# Shaping an antibody against glycine cleavage system H protein

The target, glycine cleavage system H protein: MSIPTDRTYSETHEWLKVEGDVLTIGLTSYAVDQLTDVTFAEMQPVGTEIGAGDSIGEVESVKTSSDVYSPVGGEIIEVNDEVESSPEILNSDPFEAGWLVKIKISDQGSLGDAMDAEAYSASIA

The starting antibody Fv: VH: QVQLQESGPGLVKPSQTLSLTCTVSGYSSGEPGRLNWIRQHPGKGLEWIGYIRPSGNTKYNPSLKSRVTISRDTSKNQFSLKLSSVTAADTAVYYCARTKGGKAYWGQGTLVTVSS VL: DVVMTQSPLSLPVTLGQPASISCRSSQSLLLLGGPATLEWFQQRPGQSPRLLIYGVSNRFSGVPDRFSGSGSGTDFTLKISRVEAEDVGVYYCYQKLDYPATFGQGTKLEIK

Co-folded model of the target and the binder:
Amino acid sequence: MSIPTDRTYSETHEWLKVEGDVLTIGLTSYAVDQLTDVTFAEMQPVGTEIGAGDSIGEVESVKTSSDVYSPVGGEIIEVNDEVESSPEILNSDPFEAGWLVKIKISDQGSLGDAMDAEAYSASIA
Amino acid sequence: QVQLQESGPGLVKPSQTLSLTCTVSGYSSGEPGRLNWIRQHPGKGLEWIGYIRPSGNTKYNPSLKSRVTISRDTSKNQFSLKLSSVTAADTAVYYCARTKGGKAYWGQGTLVTVSS
Amino acid sequence: DVVMTQSPLSLPVTLGQPASISCRSSQSLLLLGGPATLEWFQQRPGQSPRLLIYGVSNRFSGVPDRFSGSGSGTDFTLKISRVEAEDVGVYYCYQKLDYPATFGQGTKLEIK
């Protein structure tokens, strides 16, 4: 699965798409492949205030559980209910249907350190 | 403020089922998080028993899995632990705890003694 | 199972002096190079455990800044810069990355 060029990437394997003051976060195909079959996902609810670097939720397979992190602080304004009801979407379509949350940014945090697609591809080679 | 309170019998006879309830307050039903049971044997450390999520999804410590059931009562903001076929080795202080991201809240703990 | 090994198990400290507690995991607690899910709990005498540190180095709300956490991979450290009388108790490291979630054996901190 190719790495989209319209967004940036964290070292913790979140993809980051900024549109105005709103950040959309999801997991890369690399992250999901390391988890194997995702059986559960749970995000913090709409209205939650988070600090930069905080957990926005968690994903889980049979053996492993992992938090999902945000590089920014702000308010969660949207959560993808389809992922919580059908977590296998993360395995089949992590970059589009598998988006997790949208955050209205109030603290840029480490967003400026994010990798472009080329740098990210090199980091996971 | 989230508060948790364990309740149940303090004395259980061997081979019977240990049954405890945790009542949670200050917590909206359906909020994300893990509703855990953890125990502490006399003179020993902490042992994770398992959790249940608001969705009903459970995970159990494999060492106890055949004897443990964790369930929730969505109408009462309660979740419970049942541990079957107990022996003296199950004597411990039992805690319920809610954990979520960078937050954790524990009950006061309740001592359960397994004795004839 | 991931084994969490703490040292020392008993830690007598003079008031006002620093303290350091080590925790080593039998497997890396890094998932995909990201922050570990390593937590530190404090249990004061006669009380239930309370969260001190989450995500290796983040202080939980209300935890004094004399407590700090560090480490990565398999090696983690909890430090108390100046021990106070209220710090007496048992300290546990905890991982929830790999099931079952597991605690270290505990480190009993005492004032000598």

Numbering runs sequentially along each chain. Antibody residues carry VH or VL, and all others belong to the target. At the outset, VH faces strands bearing Phe40, Glu42, Glu58 and Glu60, while VL covers Lys63 to Ser66 and reaches His13 and a nearby helix.

The structures are computed, as is every verdict on whether binding rises, falls or holds; nothing is measured.

## Around Phe40 and Glu60

What do VH p.Tyr51Asn and p.Asn57Lys do together? VH Tyr51 hydrogen-bonds to Glu60, and VH Asn57 rests against Phe40. The variant ranks lower and is dropped. It cannot be placed reliably on the target, so its contacts are unknown, though asparagine may be too short to reach Glu60.

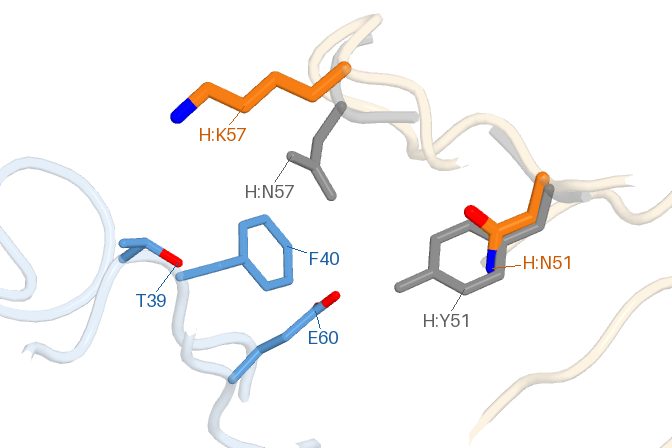
VH p.Asn57Lys and p.Tyr51Asn are overlaid on the earlier pose near Thr39, Phe40 and Glu60, with old side chains gray, new ones orange and target residues blue. The close-ups each come from a single predicted structure, whose polar contacts are dashed; the description keeps to bonds found in a majority of the models.

How does VH p.Asn57Tyr fare alone at that Phe40 contact? It ranks about level, so the starting design stays. The tyrosine keeps Phe40 and adds a hydrogen bond to Thr39, but VL Leu97 slips off Thr64, perhaps cancelling the gain.

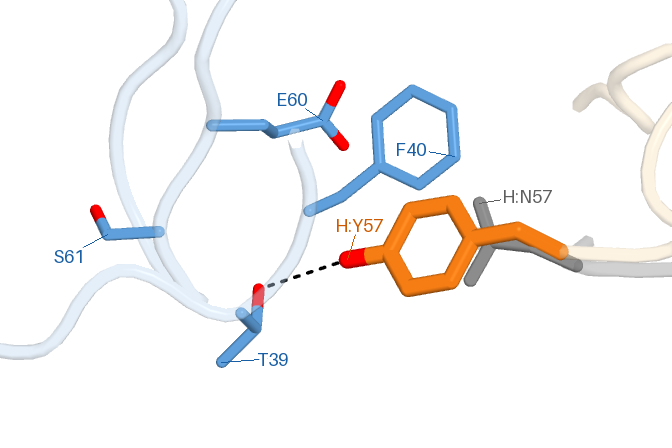
VH p.Asn57Tyr is shown with Thr39, Phe40 and Glu60.

What if VH p.Asn57Tyr comes with VL p.Gly34Ala and p.Tyr99Phe? VL Gly34 only grazes Thr12, while VL Tyr99 hydrogen-bonds to Glu60 and lies against Glu60, Lys63 and Ser65. The modelled interface improves, making this the best design so far. VL Phe99 keeps the packing and a backbone bond to Lys63, and adds Thr64. VL Ala34 meets Tyr69, and VH Tyr57 now bonds to Glu60 too, possibly replacing the lost hydroxyl. No single mutation can claim the credit.

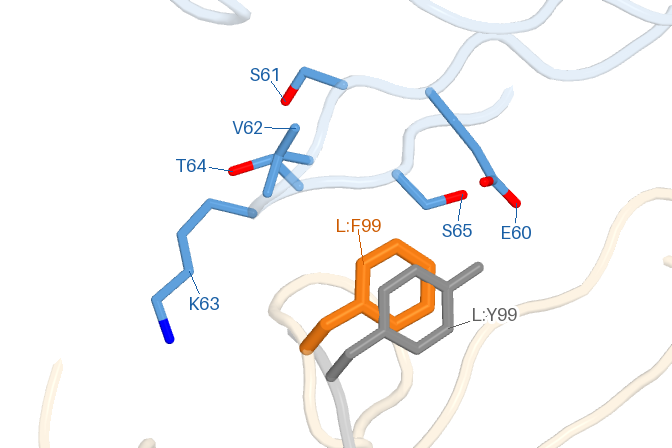
VL p.Tyr99Phe is shown beside the stretch from Glu60 to Ser65.

## Thr12, His13 and the Glu60 stretch

What happens with VH p.Tyr51Gln plus VL p.Gly33Asn? The tyrosine bonds to Glu60, and the glycine brushes Thr12. The pair is predicted to weaken binding greatly and is discarded. No trustworthy pose emerges. Both variants lacking VH Tyr51 suffer, which suggests it matters, although each carries a second mutation.

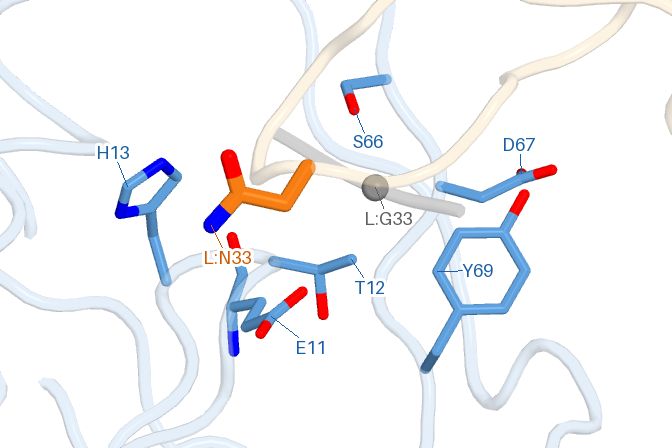
VL p.Gly33Asn is overlaid on the earlier pose near Thr12, His13 and Tyr69.

And VL p.Gly33Pro alone, at the same glancing contact with Thr12? Predicted binding is essentially unchanged, and the glycine stays. Proline settles against His13 while VL Leu32 loses Leu35, apparently an even trade.

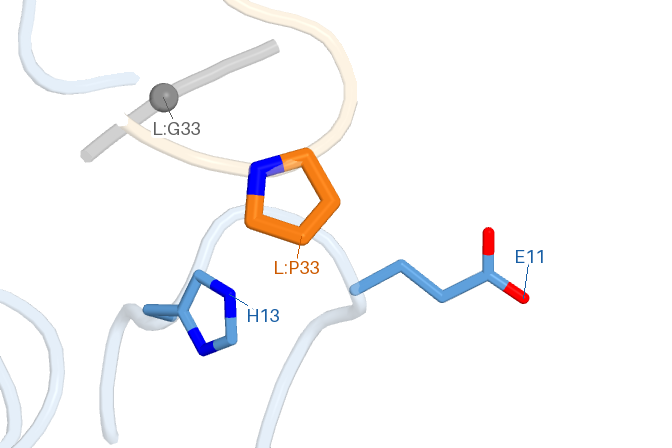
VL p.Gly33Pro is shown near Glu11 and His13, with the earlier binder overlaid on the new pose.

How does VL p.Phe99Arg compare with the ring lying across Glu60, Lys63, Thr64 and Ser65? It is expected to reduce affinity, so phenylalanine remains. Arginine forms a salt bridge with Glu60, but the packing disappears and VH Lys59 loses its own bridge to that glutamate. The new charge probably competes for a partner already taken.

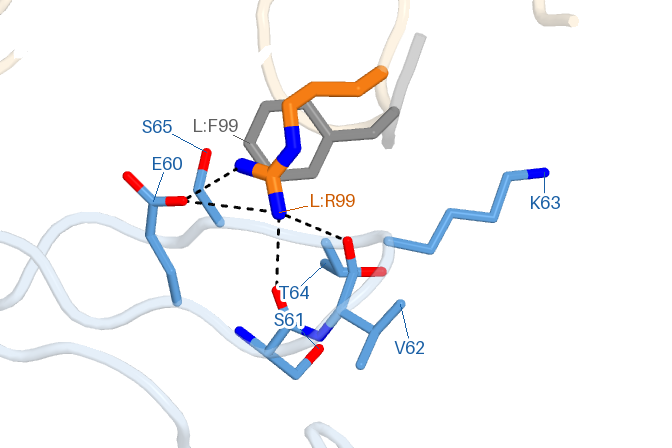
VL p.Phe99Arg is shown with Glu60, Ser61, Val62 and Lys63.

## The CDR3 loops at Gln44 and Lys63

What comes of combining VH p.Lys100Asn, VH p.Gly101Leu and VL p.Asp98Phe? VH Lys100 hydrogen-bonds to Gln44, VH Gly101 has no stable contact, and VL Asp98 pairs with Lys63. The variant ranks higher and is carried forward. VH Asn100 only skims Gln44, but VH Leu101 packs against it, and VL Phe98 leans on Thr64. Added nonpolar contact may outweigh the lost polar bonds, though the three effects cannot be separated.

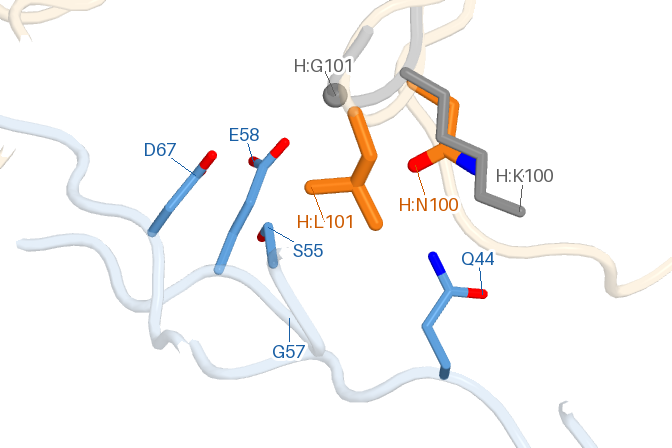
VH p.Gly101Leu and p.Lys100Asn are shown near Gln44, Ser55, Gly57 and Glu58.

What about VH p.Ser55Asp with VL p.Phe99Asn? The serine lightly touches Phe40, while the phenylalanine spans Glu60 and Lys63 to Ser65. The modelled interface deteriorates sharply, and neither is kept. VH Asp55 contacts Phe40, but VL Asn99 holds nothing steadily, and VH Gly33 and VH Arg53 lose their bonds to Glu42. Losing the ring is a plausible cause, as is adding negative charge near an acidic surface.

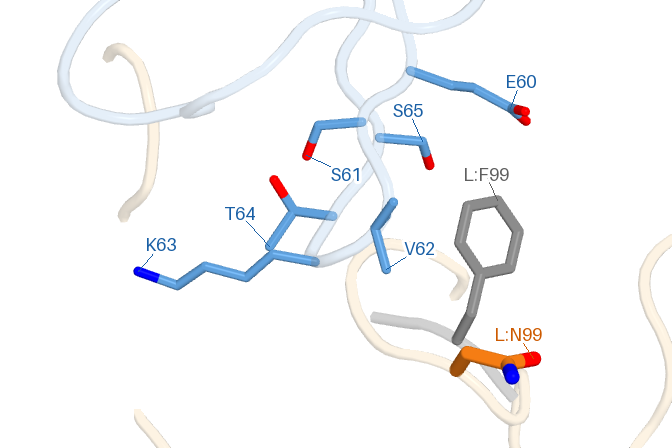
VL p.Phe99Asn is shown alongside Glu60, Lys63, Thr64 and Ser65.

## The strands bearing Glu58 and Asp67

What does VL p.Thr37Tyr do where threonine makes no lasting contact? It is predicted to strengthen binding and joins the best design so far. Tyrosine packs against Ser66 and hydrogen-bonds to both Ser66 and the Asp67 backbone. Its length likely bridges a gap that threonine cannot.

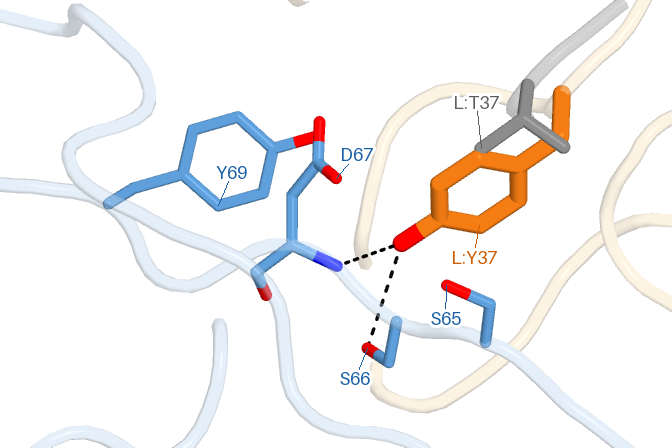
VL p.Thr37Tyr is shown with Ser66, Asp67 and Tyr69.

Does VL p.Lys96Arg matter, given that the lysine hardly reaches Ser65? This variant is expected to enhance affinity and is adopted. Arginine forms a salt bridge with Asp67, while VH Asn100 bonds to Gln44 and VH Leu101 gains Ser55 and Ile56. The charge is the same, so arginine's reach and broad guanidinium group probably make the difference.

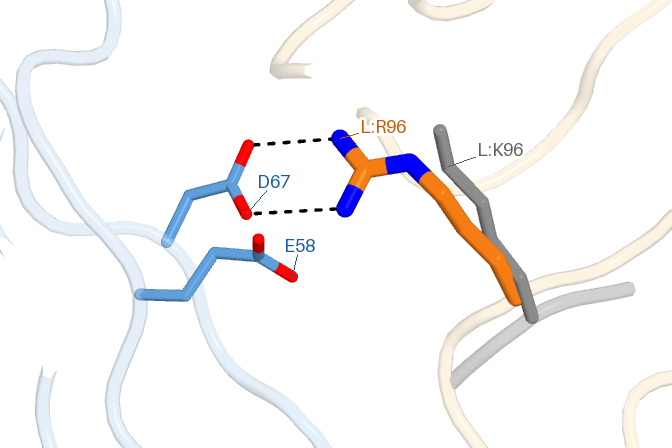
VL p.Lys96Arg is shown with Glu58 and Asp67.

What follows from VH p.Gly33Ser, VH p.Arg34Ser and VL p.Tyr37Gln? The glycine's backbone bonds to Glu42, the arginine engages Glu58 and Ser65, and the tyrosine holds Ser66 and Asp67. The variant ranks far lower and is set aside. None of the replacements makes more than a faint contact, and VH Arg53 loses its bridge to Glu42. Removing several anchors at once likely explains the drop, with each one's share unknown.

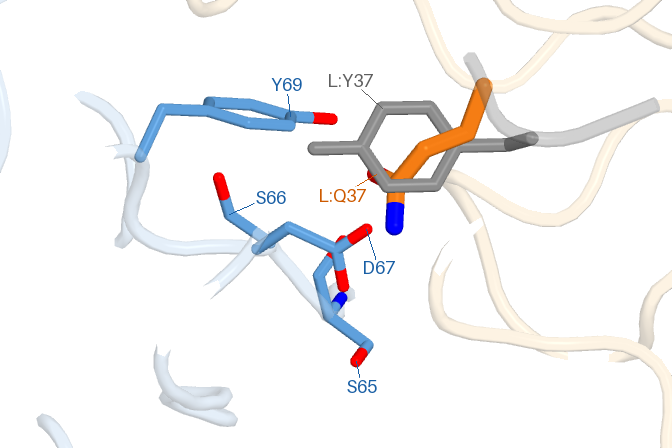
VL p.Tyr37Gln is shown near Ser65, Ser66 and Asp67.

## Around Thr64

How does VL p.Phe98Leu affect the contact where the ring meets Thr64? The ranking hardly moves, and the design stays as it is. Leucine only brushes Lys63 and Thr64, but VL Leu97 regains Thr64, perhaps compensating.

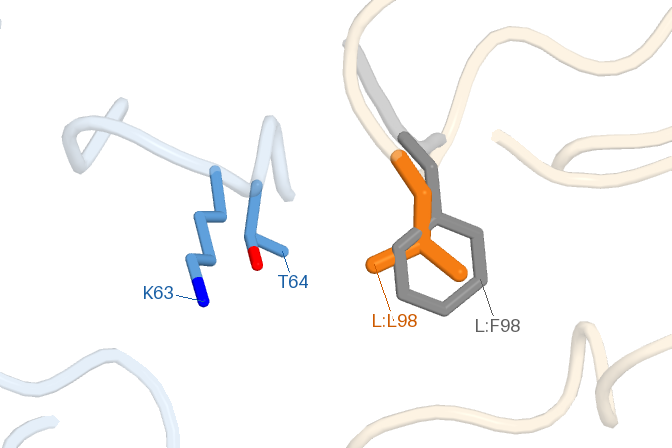
VL p.Phe98Leu is shown beside Lys63 and Thr64.

What about VL p.Leu30Val with VL p.Phe98Asp, which restores the original residue? The leucine has no steady target contact, and the ring rests on Thr64. The variant is predicted to bind better and becomes the best design so far. VL Asp98 hydrogen-bonds to Thr64, VL Leu97 packs there too, and VL Arg96 adds a bridge to Glu58, though VL Tyr37 loses its Ser66 bond. VL Val30 still makes no stable contact, so any contribution from it is presumably indirect.

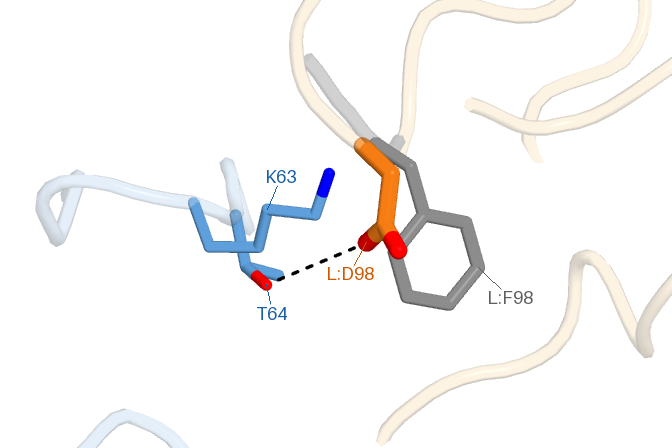
VL p.Phe98Asp is shown with Lys63 and Thr64.

What does VL p.Leu97Ser change, where leucine covers Thr64 and shares a backbone hydrogen bond with Ser65? It ranks lower, so leucine is retained. Serine preserves the backbone bond but loses the packing, and VL Pro35 leaves Tyr69. The nonpolar side chain seems to count, even though VL Leu31 moves onto Thr64.

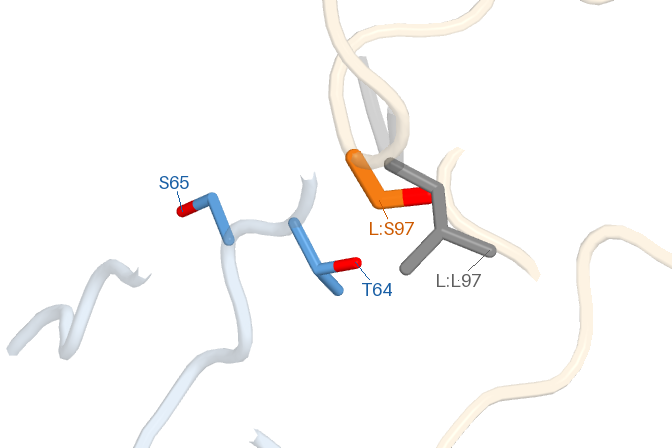
VL p.Leu97Ser is shown with Thr64 and Ser65.

## What this target wants

The best design overall, which ranks far above the start, is: VH: QVQLQESGPGLVKPSQTLSLTCTVSGYSSGEPGRLNWIRQHPGKGLEWIGYIRPSGYTKYNPSLKSRVTISRDTSKNQFSLKLSSVTAADTAVYYCARTNLGKAYWGQGTLVTVSS VL: DVVMTQSPLSLPVTLGQPASISCRSSQSLVLLGAPAYLEWFQQRPGQSPRLLIYGVSNRFSGVPDRFSGSGSGTDFTLKISRVEAEDVGVYYCYQRLDFPATFGQGTKLEIK

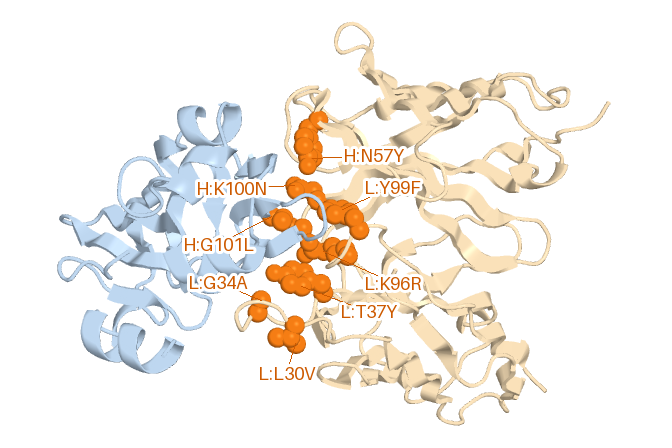
The final complex shows the target in pale blue and the antibody in pale orange, with side chains that differ from the start as orange spheres.

The predictions favor positive charges placed where each can reach the acidic strands: VH Arg34 at Glu58, VH Arg53 at Glu42, Glu58 and Glu60, VH Lys59 at Glu60, and VL Arg96 at Glu58 and Asp67. Of these, only VL Arg96 is tested alone.

They also favor rings that combine packing with hydrogen bonds: VL Phe99 along Glu60 to Ser65, VL Tyr37 at Ser66 and Asp67, and VH Tyr57 at Thr39, Phe40 and Glu60, with VH Tyr51 also bonding to Glu60. Leucines supply nonpolar cover, with VL Leu97 on Thr64, VH Leu101 between Gln44 and Glu58, and VL Leu32 against His13 and the helix. VL position 98 is more forgiving, accepting aspartate, phenylalanine or leucine.

The modelled results argue against trading the ring at VL 99 for a charge or shrinking VL Leu97 to serine. On the weaker evidence of combined mutations, they also discourage smaller polar replacements for VH Arg34, VH Tyr51 and VL Tyr37.